Mutating a minibinder against a Herbiconiux DUF1508 protein

The target was a DUF1508 domain-containing protein from Herbiconiux.

Target sequence: MSETSRVVFSSFRAGGDPMLDSWNRFRQVVAPVSSAGSPERAGSRPGVASTIASGAAERTGIWRILATNNRELCRSAHVYPSFSSARAHVLQLRDRIDELVVTPVIGPRPGSRGWYMTLNGVVVVTCGRWYGAAASSAEAASASLEELARAAISEAARDVTAPGRRAPGRPAPRTATDRPAW

Starting binder sequence: SLEEEKEELEKLIVERYREAKELKAAVDASGNATAELKARAKEIKEELIEMMDRYFGNNDEDDDNSDDDEEFAEAMSFYQNDIDEFLAEVLKQ

Modelled complex:
Amino acid sequence: MSETSRVVFSSFRAGGDPMLDSWNRFRQVVAPVSSAGSPERAGSRPGVASTIASGAAERTGIWRILATNNRELCRSAHVYPSFSSARAHVLQLRDRIDELVVTPVIGPRPGSRGWYMTLNGVVVVTCGRWYGAAASSAEAASASLEELARAAISEAARDVTAPGRRAPGRPAPRTATDRPAW
Amino acid sequence: SLEEEKEELEKLIVERYREAKELKAAVDASGNATAELKARAKEIKEELIEMMDRYFGNNDEDDDNSDDDEEFAEAMSFYQNDIDEFLAEVLKQ
């Protein structure tokens, strides 16, 4: 039993995963700033776009911070090509915690509030849901910043599957390994 | 038992998510939300808030958090935002 919050890592197959699609829909609403990586502009060597596409990982992943009761406090604003790159980014954010800037967000529905964090103007962390009041949202952002600084960082990732994998008659989930799967 | 209660909550939450999707589909197909559909959307929204709070409250004292518990909570954390938007769209009609 963990006595503290945890940073957990989840991996998905690139494209087509409904949970990753859900994550991305929320991501686009909470922080619609164009901070996603863009390919190089036209005029690069021929095949640069195809080289970038062929270099894309078959799996991508994210991290989240969970409270001790498994409720999500916050999530990464990026997808990562590997477990090691995701974990390295968490460590970098922790090392530079004093440089993170929290920006409050007004949600798409009346009364909804959220937030994201930037490092040097790049969105790196977001809330995981909308809150019903600005005060509740601000408290969640403060708690998330505190836990980013101190949460236990998992040493492995979990392969996330579509909802209903635990439906009756489905095979048992594969056991986790000590090594990162992604 | 607490384990049986948690499993029952998981089933109820999943069913409410499915019903929310069905309500959204019905409104999209007709182009309109009846007063009955709006009332049901409001009920589902309120039930989901309560059930999720109970679900995570039960986790506070659980010594035996399994990979299955974490997997369910993860799925809910992703899909929660979609379901909230579906219900909000129905209620706007």
């Amino acid at each position: 039993m963990s006595e503290t919050s945890r940073v957990v890592f989840s991996s998905f197959r690139a494209g087509g995963d409904p949970m990753l699609d859900s994550w991305n829909r929320f991501r686009q609403v909470v922080a619609p700033v164009s901070s996603a990586g863009s390919p190089e502009r036209a005029g690069s060597r021929p095949g640069v776009a195809s080289t970038i596409a062929s270099g894309a990982a078959e799996r991508t992943g994210i991290w989240r911070i969970l409270a001790t009761n498994n409720r999500e406090l916050c999530r990464s604003a990026h997808v990562y090509p590997s477990f090691s790159s995701a974990r390295a980014h968490v460590l970098q954010l922790r090392d530079r915690i004093d440089e993170l800037v929290v920006t409050p967000v007004i949600g798409p529905r009346p009364g909804s509030r959220g937030w994201y964090m930037t490092l040097n103007g790049v969105v790196v962390v977001t809330c995981g849901r909308w809150y019903g009041a600005a005060a509740s949202s601000a408290e969640a952002a403060s708690a998330s910043l505190e836990e980013l600084a101190r949460a236990a960082i998992s040493e492995a990732a979990r392969d996330v599957t579509a909802p209903g994998r635990r439906a009756p008659g489905r095979p048992a989930p594969r056991t986790a390994t000590d090594r990162p799967a992604w | 038992s607490l384990e049986e209660e948690k499993e029952e909550l998981e089933k109820l939450i999943v069913e409410r998510y499915r019903e929310a999707k069905e309500l959204k589909a019905a409104v999209d197909a007709s182009g309109n939300a009846t007063a009955e559909l709006k009332a049901r959307a409001k009920e589902i929204k309120e039930e989901l808030i309560e059930m999720m709070d109970r679900y995570f409250g039960n986790n506070d004292e659980d010594d035996d958090n399994s990979d299955d518990d974490e997997e369910f909570a993860e799925a809910m954390s992703f899909y929660q935002n979609d379901i909230d938007e579906f219900l909000a769209e129905v209620l706007k009609q």

Every structure here was computed, and every effect reflects a prediction model's rating of the interface rather than a measurement.

The predicted outcome of F72L for engagement of the target was a large loss. The binder's F72, in helix 3, had rested against target R166, whereas leucine found no lasting partner. The binder shifted, and its helix 2 lost contacts with target N69, N70 and R71. A flat aromatic ring probably suited the arginine better than a branched side chain did. The starting design remained the incumbent, the best design so far.

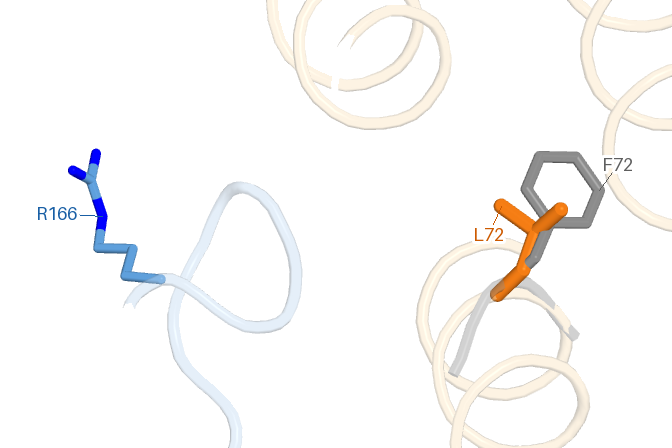
F72L near target R166, with the old side chain in gray, the new one in orange and the target in blue. These views use one predicted model apiece and draw its polar contacts as dashes; a bond that most other predictions lack is treated as absent in the text.

A20M+E71A+E85Y weakened the predicted interaction. In helix 3, alanine gave up the contact between binder E71 and target R158, while tyrosine replaced a salt bridge to target R109 with packing against target R25. Binder position 20, in helix 1, had no stable contact in either form. Removing acids from beside arginines was a plausible cost, but no mutation was tested alone.

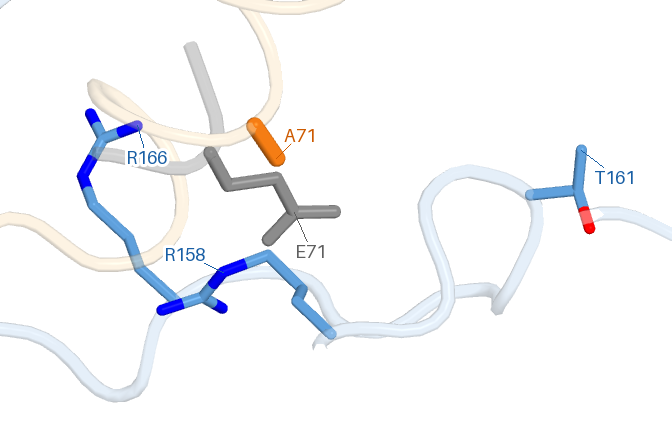
E71A with target R158, T161 and R166.

Carrying E71D, the binder was essentially unchanged in predicted binding. The shorter acid formed a salt bridge with target R158, and binder D67 gained one with target R174. Extra charge pairs evidently did not guarantee a gain, and the incumbent stayed.

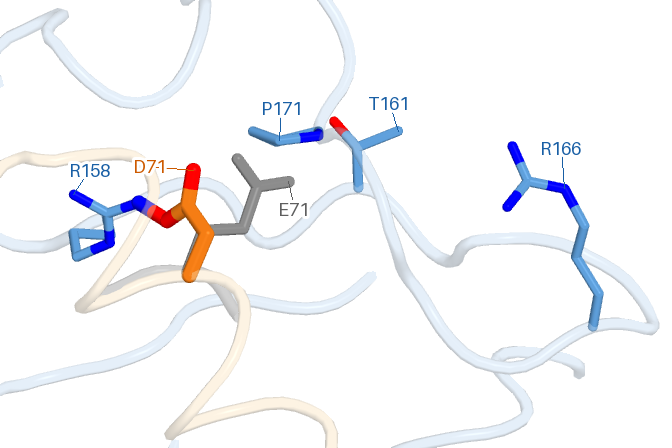
E71D with target R158, T161, R166 and P171.

Against the target, the E85D form was predicted to perform on a par with the incumbent and was not kept. Aspartate preserved the salt bridge to target R109, suggesting that this position tolerated either length of acid.

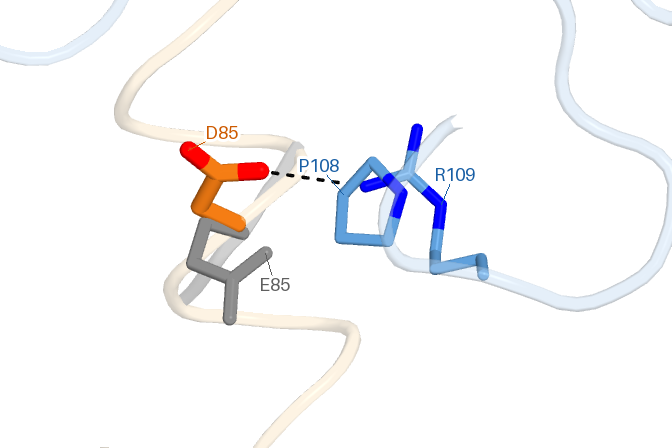
E85D with target P108 and R109.

When introduced into this binder, F56P+F78E severely impaired predicted binding, and the model could not place the variant reliably. Binder F56, in helix 2, had lain against the target loop from N69 to R71, and binder F78, in helix 3, against target F12, M19, W23, I62 and R64. Proline can disrupt a helix, and a charge is costly in a largely hydrophobic patch, so either mutation could have been responsible.

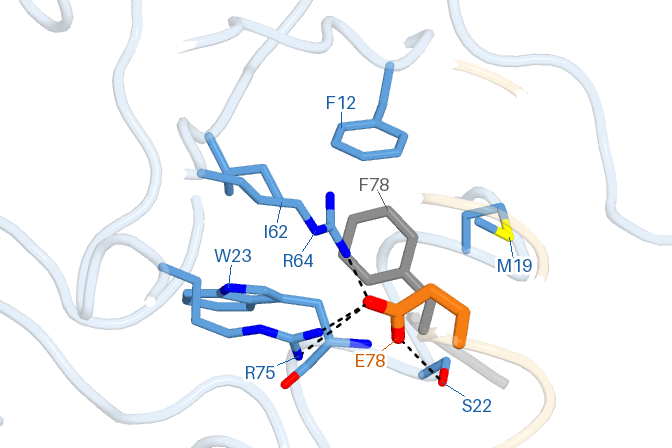
F78E with target F12, M19, S22, W23, I62, R64 and R75.

The computed outcome of D60E+E74V was a loss. At binder position 60, in helix 2, glutamate kept the hydrogen bond to target N69. Binder E74, in helix 3, had hydrogen-bonded to target S10 and paired with R64 and R158, while valine only packed against target R64 and L66. It may have offered too little to repay those lost polar contacts.

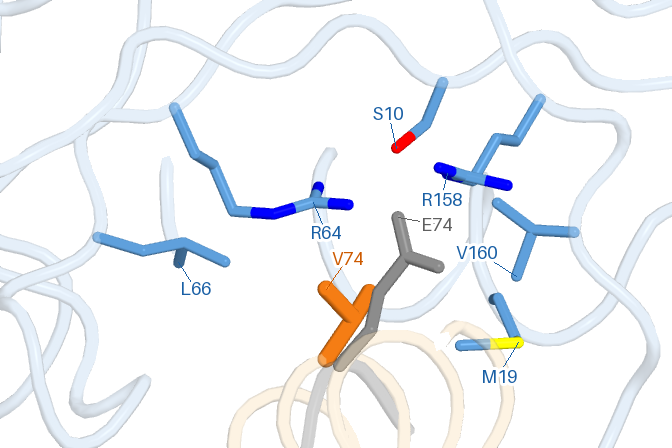
E74V with target S10, M19, R64, L66, R158 and V160.

A75L greatly weakened the predicted interaction. The binder's small A75, in helix 3, had sat against target M19, yet the larger leucine only grazed it. The binder moved, losing helix 2 contacts with target N69 and R71. Leucine's branched shape may have fitted poorly at this spot.

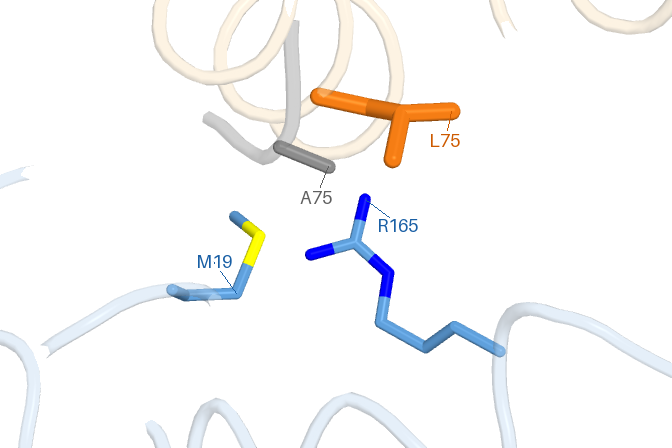
A75L with target M19 and R165.

Carrying E74W, the binder was impaired in predicted binding. Tryptophan reached target F12, M19, I62 and R64 but gave up glutamate's polar contacts. The pose changed, and binder S77 lost hydrogen bonds to target R64 and R75. The bulky ring seemed to gain its packing at its neighbors' expense.

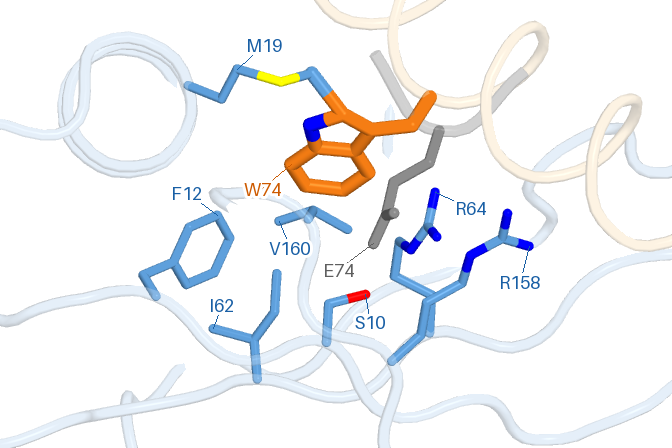
E74W with target S10, F12, M19, I62, R64, R158 and V160.

The L48M+N65L form was predicted to outperform the incumbent and took its place. Binder position 48, in helix 2, made no persistent contact before or after. In the binder's loop, N65 had only brushed target T68 and N70, whereas leucine packed against N70. That packing may have helped, although the two mutations were never separated. The binder also shifted and lost the contacts of its D53 and N59 with target R71 and N69, so such losses alone could not explain the earlier setbacks.

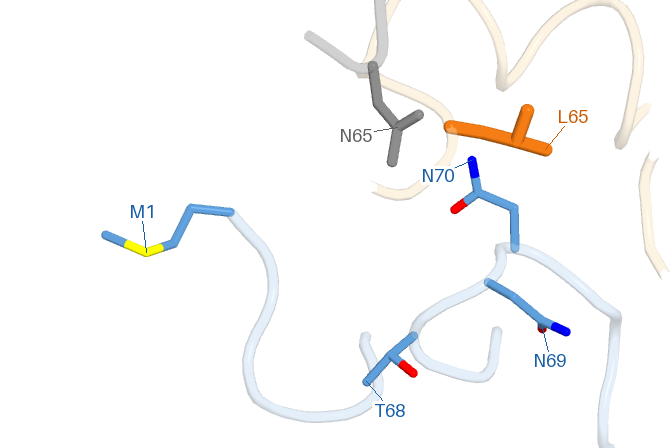
N65L with target M1, T68, N69 and N70.

When introduced into the new incumbent, K45F impaired predicted binding. Neither side chain at this helix 2 position touched the target consistently. Elsewhere, binder E71 and E85 lost salt bridges to target R158 and R109, but the contacts did not reveal why.

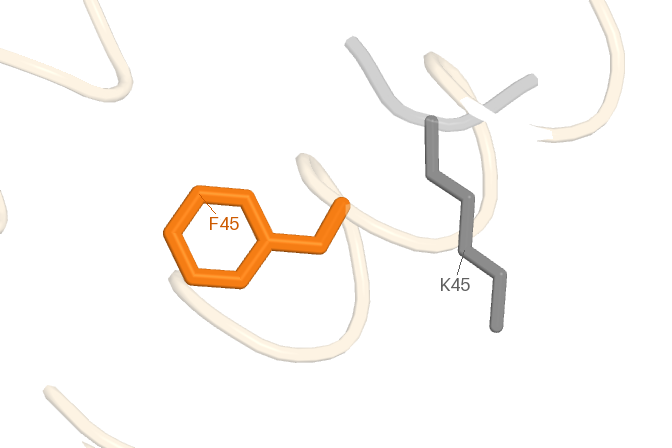
K45F, with no target residue close enough to be drawn.

The predicted outcome of E10Q+D62F+Y79F was a large loss, with no dependable placement of the binder. Its E10, in helix 1, had only skimmed target P163, its loop residue D62 had no regular partner, and its Y79, in helix 3, had packed against target P18 and M19. Losing the tyrosine hydroxyl or putting a hydrophobic ring in an acidic loop might have mattered, but this variant could not distinguish the causes.

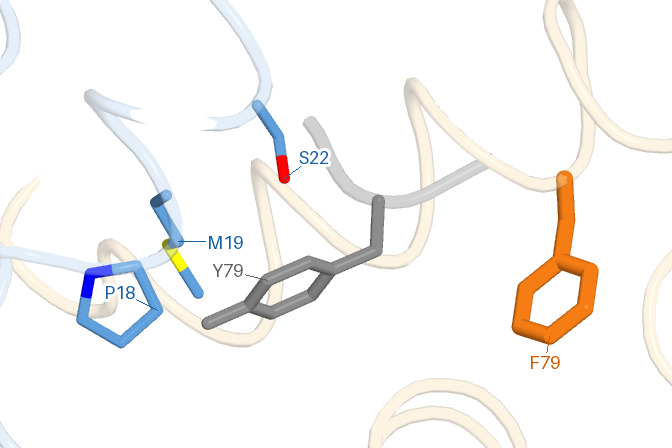
Y79F with target P18, M19 and S22, shown with the variant laid onto the earlier design's pose.

S77R sharply weakened the modelled interaction and likewise left the binder's position uncertain. Binder S77, in helix 3, had hydrogen-bonded to target E72 and, through a backbone contact, to target R75. Arginine probably brought too much bulk and positive charge to a site already ringed by target arginines.

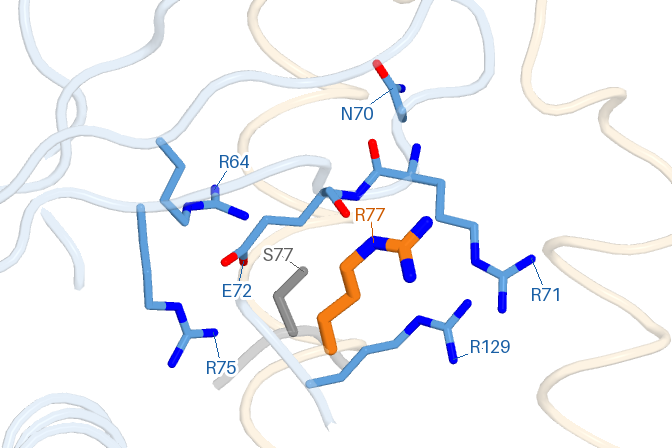
S77R with target R64, N70, R71, E72, R75 and R129, shown with the variant laid onto the earlier design's pose.

Carrying E10Q alone, the binder was improved in predicted binding and became the incumbent. Glutamine made no sustained target contact, so the benefit appeared indirect. In the shifted pose, binder D53 regained its salt bridge to target R71, and binder F56 and N59 engaged target N69. The earlier triple variant's loss therefore seemed to involve D62F, Y79F or the combination.

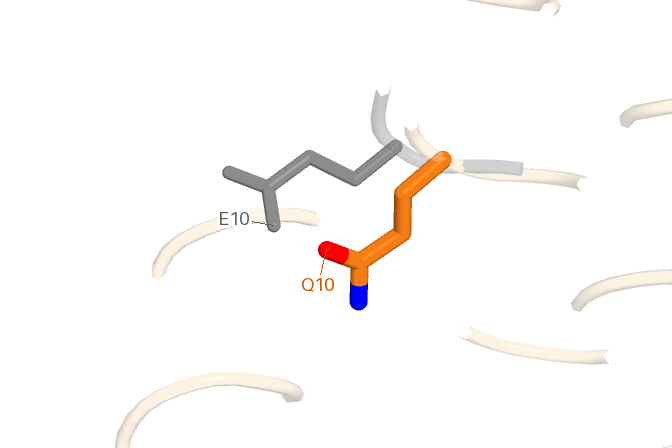
E10Q, shown with the old binder laid onto the new pose and no target residue close enough to be drawn.

Against the target, the D60E+E74L+A75K form was predicted to perform better than the incumbent, and all three mutations were kept. Binder E60 retained the hydrogen bond to target N69. Binder L74 gave up polar contacts with target S10 and R64 but packed against M19, R64 and V160, while binder K75 only grazed target M19. As the pose moved, binder D69 gained a hydrogen bond to target N70, and binder S77 lost several contacts.

Leucine may have fitted position 74 better than short valine or bulky tryptophan, and flexible lysine may have been easier to accommodate at 75 than leucine. Neither idea was tested alone, and D60E had also appeared in a losing variant, so the credit belonged to the set.

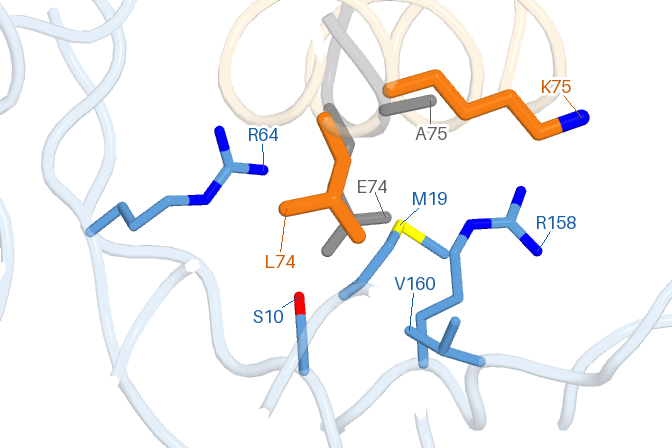
E74L+A75K with target S10, M19, R64, R158 and V160.

When introduced into this binder, K45F+D84E had little effect on predicted binding and was not kept. Binder K45 now lay near the like charge of target R109, and phenylalanine replaced that proximity with packing. In helix 3, binder E84 lost aspartate's salt bridge to R109 but kept the packing against target W130 and added a hydrogen bond to its backbone. These effects may have cancelled. K45F had been harmful in an earlier pose, where it made no such contact.

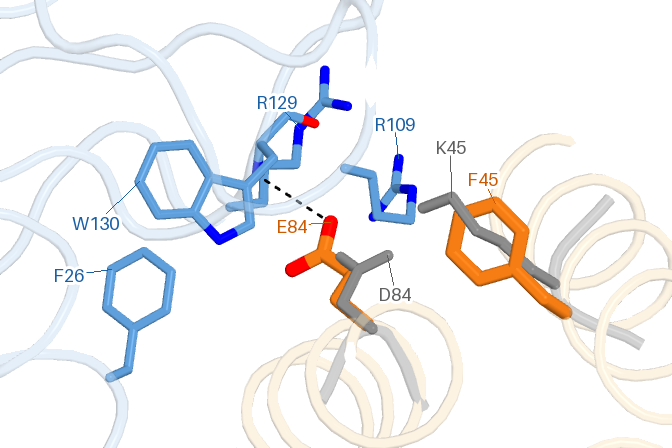
K45F+D84E with target F26, R109, R129 and W130.

The best design overall carried E10Q+L48M+D60E+N65L+E74L+A75K. Its predicted binding was far better than that of the starting design, and its interface was modelled with confidence.

Final binder sequence: SLEEEKEELQKLIVERYREAKELKAAVDASGNATAELKARAKEIKEEMIEMMDRYFGNNEEDDDLSDDDEEFALKMSFYQNDIDEFLAEVLKQ

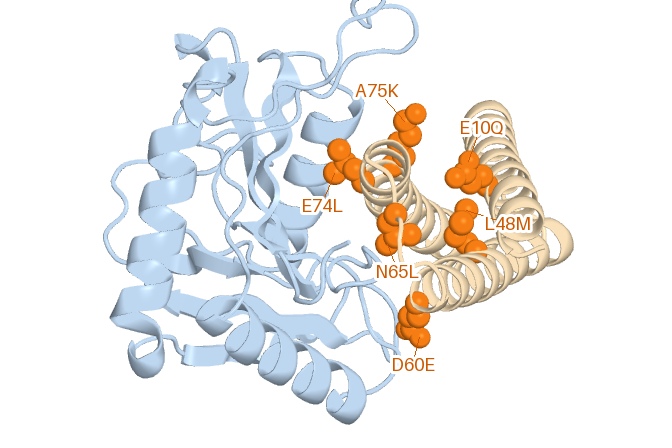
The final complex, with the target in pale blue, the binder in pale orange and the side chains that differ from the start as orange spheres.

For this arginine-rich target, the predictions favored an acidic binder face around a hydrophobic center. Helix 3 carried most of the interface, with binder E70 pairing with target R6, D67 with R158, D84 with R109, and D82 and E85 with R25. At the center, a medium-sized hydrophobic residue at binder 74 and an aromatic ring at 78 covered target M19, beside a small hydrogen-bonding residue at 77 and N81 against target F26. A second patch held the target's N69 to R71 loop, using acids at binder 53 and 60, a ring at 56, an amide at 59 and leucine at 65. Away from the contacts, neutral glutamine was preferred to glutamate at binder 10.

The predictions disfavored leucine at binder 72 or 75, tryptophan at 74 and arginine at 77. With less certainty, because these came in combinations, they also argued against proline at 56, a charge at 78, valine at 74, phenylalanine at 62 or 79, and removing the acids at 71 and 85.